User: What surface does this minibinder cover on its target, a cupin type-1 domain-containing protein from Rotaria?

Target: MSSTTSKPINIVFSRNEPRLRKRTTCGDLYTLTSNEFPILKNLSIQRLALQVGGVREPHWHGNANKIIYCLSGSALITIVGNQGEYNTFGITVGQAFFVPSGYAHHVENVRKDAISEFIIGLSHELPEEFNFSMTFGPMSDKVLGNTFRLH

Starting binder: MSKISKEINKLMKAIAAELLIMLDDDDERAEEILDKIVDIFHKAFGMTDEEKDELKKHNRKVLKKMRKKAKKDKDGDPVLKITEDEFEELD

Predicted structure:
Amino acid sequence: MSSTTSKPINIVFSRNEPRLRKRTTCGDLYTLTSNEFPILKNLSIQRLALQVGGVREPHWHGNANKIIYCLSGSALITIVGNQGEYNTFGITVGQAFFVPSGYAHHVENVRKDAISEFIIGLSHELPEEFNFSMTFGPMSDKVLGNTFRLH
Amino acid sequence: MSKISKEINKLMKAIAAELLIMLDDDDERAEEILDKIVDIFHKAFGMTDEEKDELKKHNRKVLKKMRKKAKKDKDGDPVLKITEDEFEELD
């Protein structure tokens, strides 16, 4: 029988918490999962700040639904559904949208003069992420050319 | 409280903490944003009017408690350091 004595886990919410930040070419993505905050069962949180001209590349989550709320700025969104269905639409401050699990989507900051910021909720404590570069990067030029008819 | 309400409450507390950090001392704006997010949940997920109203009241109480616990770092930016027990006990 193992002995379990542990200190309380402290979570730090701060603008620049380095343990949660991933700097990307499009801006900053902060992710809080059950790895950092174990009470987050069935839930994780992200903050996304897109630089001018920044794009959150096409991606999807295999195990999580997502809600995205625009805190500042504005964005162009594309959500790709089943069998080639898709929607492209704009959002601005105060608007949100829902992305079902498995639906690929991308977010483009359309402000020419400001970052665009979002709060994101995901319905899983350790969301899977699949993105365009990881999915298509290993594919041969022949597979990509035939798939997208880029001869 | 239903399972759905418990999960939504947990999400709202996490969002409130993030808004507190992002909006500095502008808690009135944070409250307005939390209200808007609750309205979105009400429309999208079939939350009752009573659940909506109670969640909005709860969010205001949570934000006030978090503001009292928050500190400033060396750059003057807000920081909220909280244990899991403290987070769960926010009501």

Advisor: It lays two helices across a largely hydrophobic sheet, including target I45, I67, Y69 and I119. A binder strand pairs with target I11 and F13, and a short helix meets the target loop around I39. Nothing here is measured: structures and outcomes alike are computed predictions.

User: Is L11→M + E18→F + R29→W a poorer binder than the start?

Advisor: No, it is predicted to be equivalent. Binder F18 trades a salt bridge with target R47 for contacts including Y30, L32 and I45. W29 swaps a hydrogen bond for packing against target Y69, L71 and V93, while M11 moves from target L43 to I39 and L40. The pose shifts, and gains may offset losses. The start remains the working design.

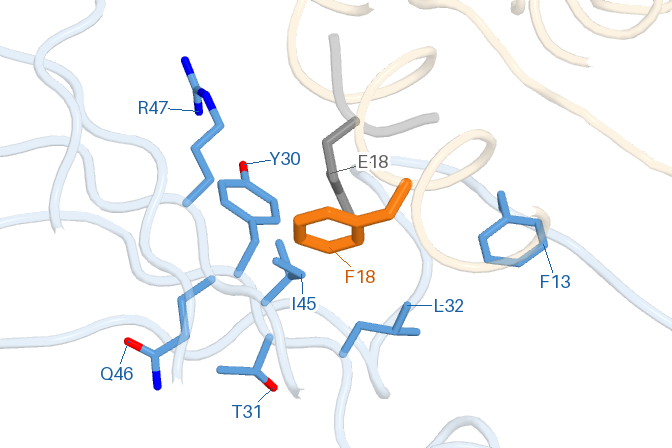
E18→F near target L32, I45 and R47, with the old side chain gray, the new orange and target residues blue. In every panel, a dashed line is a polar contact in that particular model; a bond that most other predictions lack is treated as absent in the text.

User: Does I33→A + T83→S strengthen, weaken or preserve binding?

Advisor: It strengthens predicted binding greatly and becomes the working design. Binder A33 keeps target Y69 but leaves L71, and S83 exchanges contact with target P8 for a backbone hydrogen bond to N10. Smaller side chains may let the binder settle closer, though neither substitution can be credited alone.

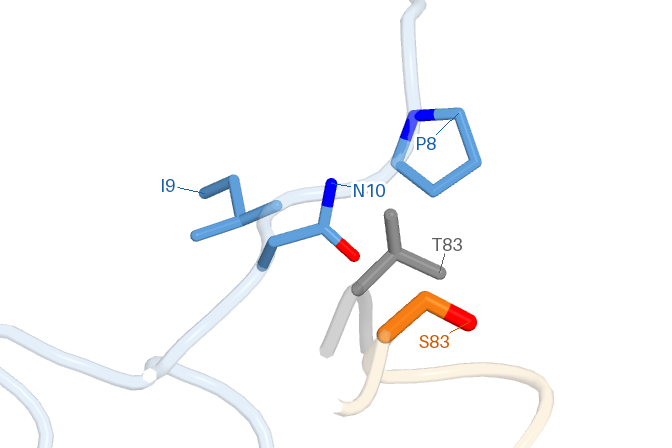
T83→S beside target P8, I9 and N10.

User: Does E18→I + K36→E do anything to binding?

Advisor: Yes, it weakens predicted binding sharply. Binder I18 keeps its neighbors but loses the salt bridge to target R47, while E36 leaves target G94 and Q95 to hydrogen-bond with Y69. Losing the bridge may hurt when nothing like F18's wider packing compensates, but E36 could also be responsible.

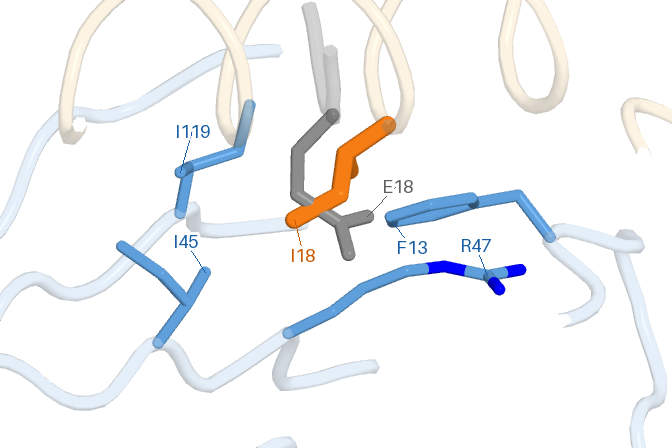
E18→I among target F13, I45, R47 and I119.

User: Is I15→F + F45→Y a poorer binder than the working design?

Advisor: No, it is predicted to be better, and both substitutions carry forward. Binder I15 only grazes the sheet, whereas F15 rests against target I45, I67, I119, I120 and G121, plausibly filling hydrophobic space. Binder Y45 retains target F98 and adds a hydrogen bond to N65. Either could supply the gain.

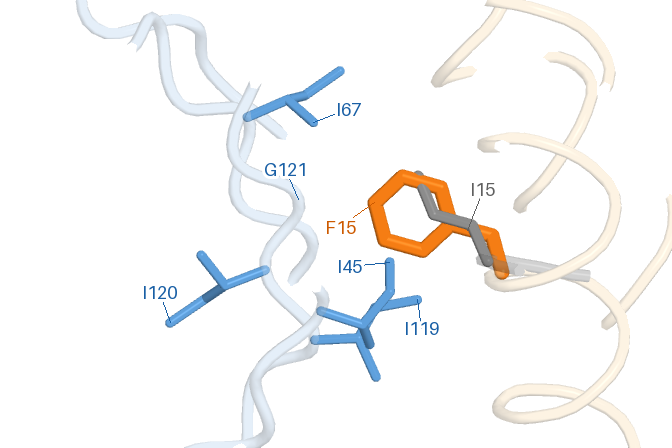
I15→F beside target I45, I67 and I119.

User: What is your best estimate for L23→F + K81→E + S83→K?

Advisor: Much weaker binding, by this prediction. Binder F23 sits more fully against target L71 and E81 gains a hydrogen bond to target N10, but K83 loses serine's backbone bond to that residue. Disturbed strand pairing is a possible cause.

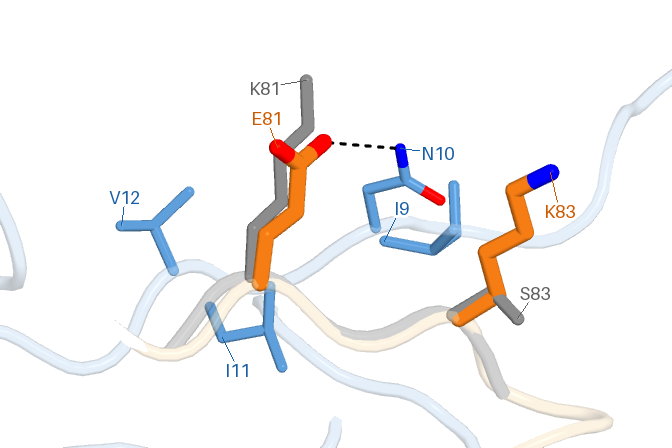
K81→E + S83→K along target I9 to V12.

User: Does E7→L + K36→T + F41→L affect binding at all?

Advisor: Yes, modelled binding strengthens, making this the working design. Binder L7 gives up a hydrogen bond to target N42 but stays against it and reaches L43 and S123. T36 and L41 keep their target partners, Y69 and I67 respectively. The contacts don't settle which substitution helps.

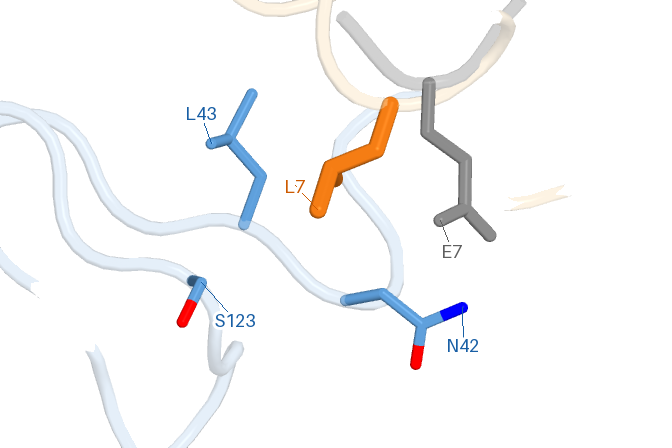
E7→L near target N42, L43 and S123.

User: Is D77→E + P78→N a poorer binder?

Advisor: No, it is computed to be equivalent, so it isn't kept. The longer binder E77 forms a salt bridge with target R15, while N78, like proline, only skims target F13 and S14. The bridge may add little because binder D24 already pairs with that arginine.

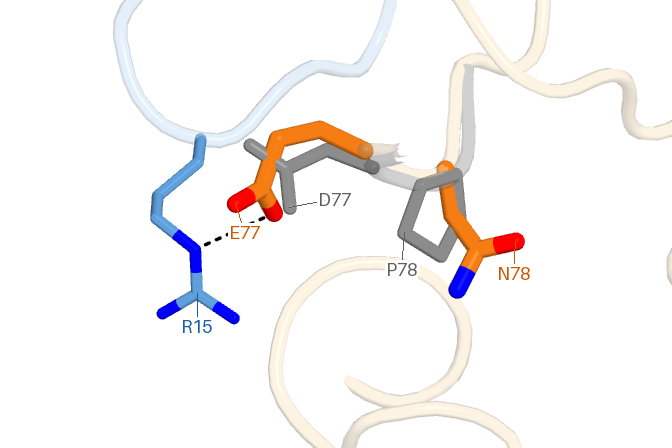
D77→E + P78→N near target R15.

User: Would you expect A14→L + K74→E to strengthen, weaken or preserve binding?

Advisor: Preserve it, by this prediction. Binder L14 keeps target I45 and adds L40, but binder K10 loses packing against target I39 and L40, perhaps cancelling the gain. Binder position 74 has no lasting contact either way.

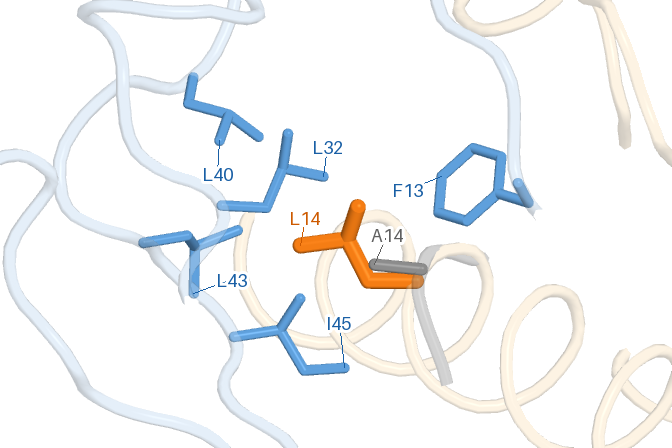
A14→L near target L40, L43 and I45.

User: Does I37→T + I40→T change anything?

Advisor: Not really, it is predicted to be neutral. Binder T37 loosens from target I67 and Y69, while T40 keeps target I67 and A96 and exchanges F98 for F97. Threonine is branched like isoleucine and may retain enough of its shape.

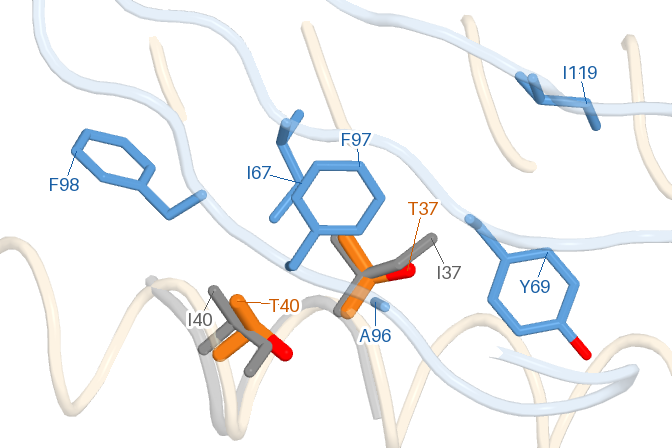
I37→T + I40→T over target I67, Y69 and A96.

User: Is A14→L + D77→E + K81→E poorer than the working design?

Advisor: No, modelled binding is equivalent. Binder L14 adds target L40 and L43, E77 bridges to target R15, and E81 hydrogen-bonds to target N10. Binder K10 again loses loop packing, so the bulkier L14 may merely redistribute contact.

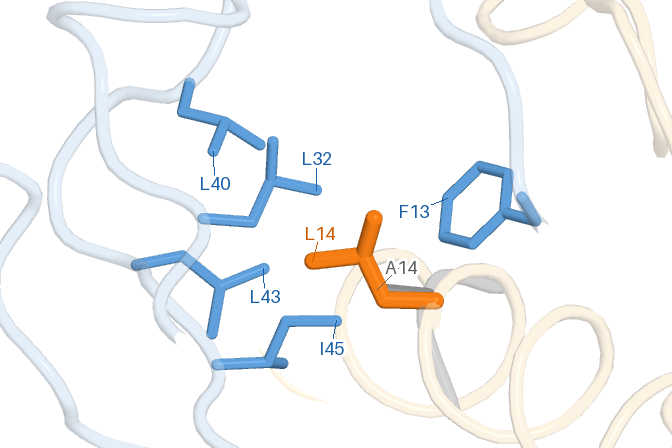
A14→L among target F13, L40, L43 and I45.

User: How do you estimate E28→K + I40→T + E88→K affects binding?

Advisor: It preserves predicted binding. Binder position 28 makes no steady contact, K88 leans on target I39 just as glutamate does, and T40 again trades target F98 for F97. Neither charge reversal breaks a salt bridge to the target, which may explain the tolerance.

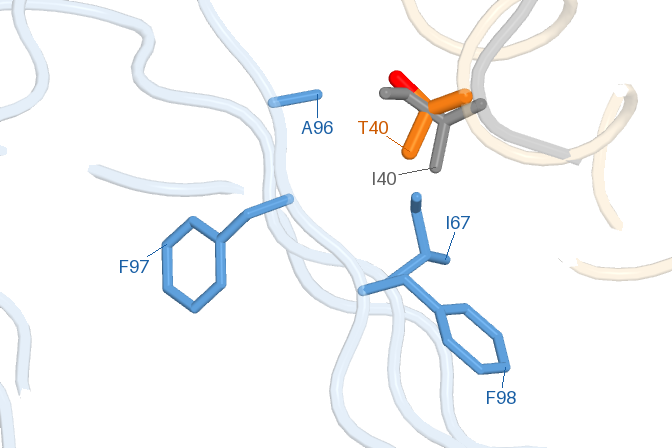
I40→T beside target I67, A96, F97 and F98.

User: Does I21→V + D77→E do anything?

Advisor: Not really, the prediction is neutral. The shorter binder V21 keeps target F13 and S14 but loses both packing and a backbone hydrogen bond with R15. Binder E77's salt bridge to that arginine may compensate.

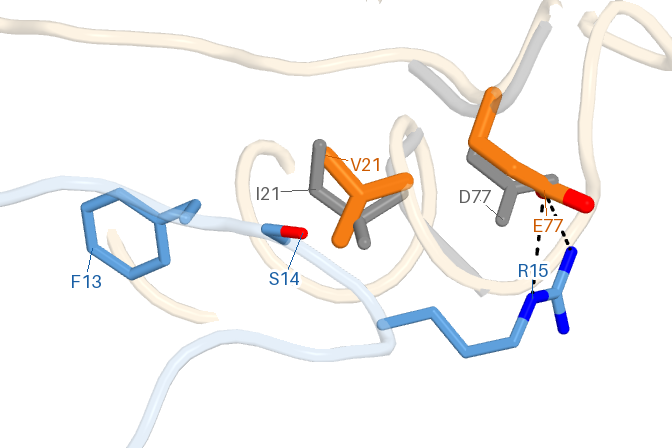
I21→V + D77→E near target F13, S14 and R15.

User: Is the I37→T + I40→T + K57→A mutant a poorer binder?

Advisor: No, it is expected to be equivalent. Binder T37 again eases away from target I67 and Y69, and T40 shifts toward target F97. Binder position 57 lacks a steady target partner before and after, so its charge seems dispensable.

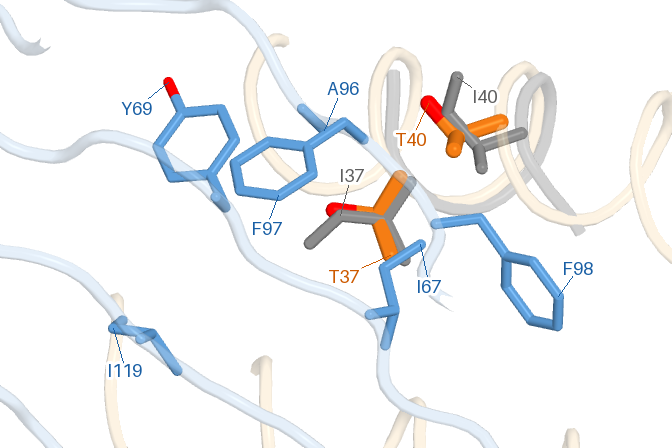
I37→T + I40→T near target I67, Y69 and F97.

User: Does L7→F + A33→G + L80→F strengthen, weaken or preserve binding?

Advisor: It preserves it, as modelled. Binder F7 keeps target L43 and S123 but drops N42, and G33 only brushes target Y69. Binder F80 retains the backbone pairing with target F13, a bond that requires no particular side chain.

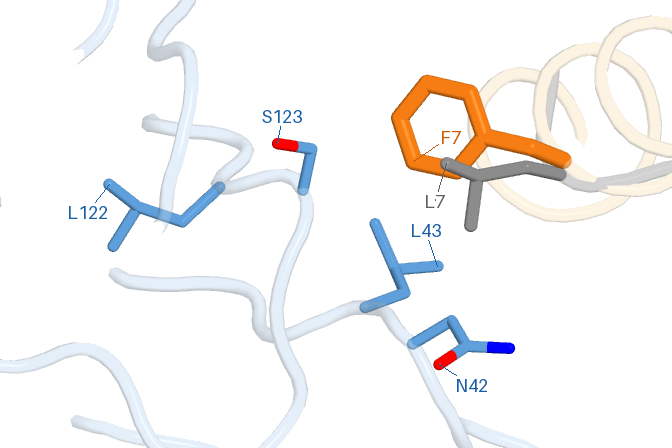
L7→F near target N42, L43 and S123.

User: Does L7→I + L19→K make any difference?

Advisor: Yes, predicted binding is far weaker. Binder I7 loses target L43 and S123, K19 loses leucine's contact with target I119, and binder E18's salt bridge to target R47 disappears. A lysine beside this hydrophobic patch is plausibly costly, though its effect isn't isolated.

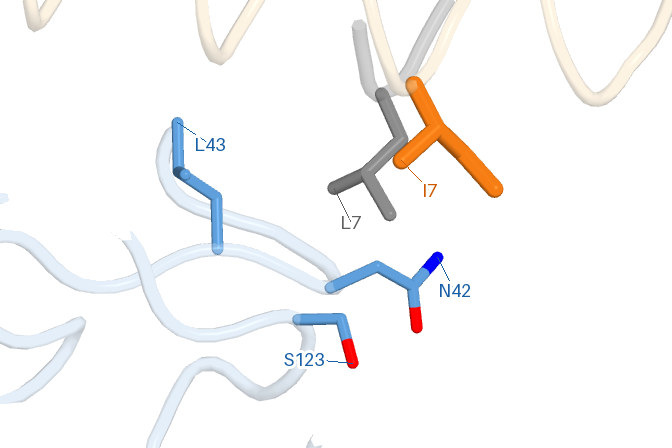
L7→I near target N42, L43 and S123.

User: Is L7→Q + D24→N + L80→F a poorer binder?

Advisor: No, it is equivalent in the prediction. Binder Q7 replaces leucine's packing with a hydrogen bond to the backbone of target K41, uncharged N24 loses the salt bridge to target R15, and F80 stays paired with target F13. Binder position 7 apparently needn't be hydrophobic.

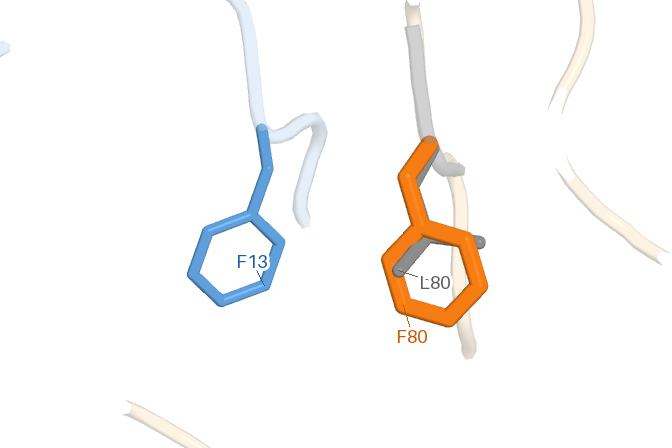
L80→F beside target F13.

User: What is your estimate for I37→T + D77→E?

Advisor: Computed binding is preserved, and the working design stands. Here binder T37 keeps isoleucine's contacts with target I67 and Y69, while E77 again bridges to target R15 without evident benefit.

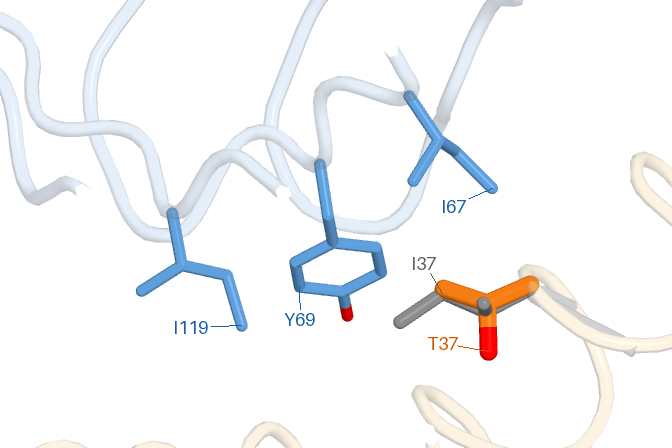
I37→T near target I67, Y69 and I119.

User: Which design comes out best overall?

Advisor: The one carrying E7→L + I15→F + I33→A + K36→T + F41→L + F45→Y + T83→S. It is predicted to bind far better than the start, with a confidently modelled interface.

Final binder: MSKISKLINKLMKAFAAELLIMLDDDDERAEEALDTIVDILHKAYGMTDEEKDELKKHNRKVLKKMRKKAKKDKDGDPVLKISEDEFEELD

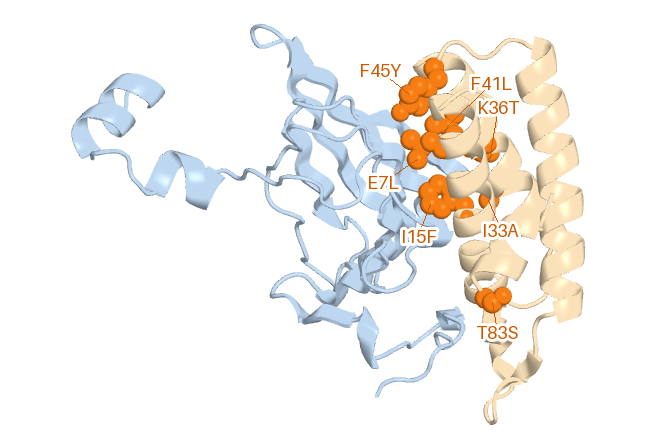
The final complex, with the target pale blue, the binder pale orange and side chains that differ from the start as orange spheres.

User: What does this target want from a binder?

Advisor: The predictions favor hydrophobic cover for the target's sheet, with aromatic F15 and aliphatic L19 on the binder, flanked by E18 pairing with target R47 and Y45 hydrogen-bonding to target N65. They also favor small side chains at binder positions 33 and 83, and intact backbone pairing from binder L80, I82 and E84 to target F13, I11 and I9. Because the substitutions come in groups, these individual preferences are inferences.

Binder position 7 accepts leucine, phenylalanine or glutamine, positions 37 and 40 tolerate threonine, and an extra salt bridge to target R15 brings no predicted gain. The likeliest things to avoid in the binder are lysine at 19 or 83, and removing the acid at 18 without compensating packing, particularly alongside glutamate at 36.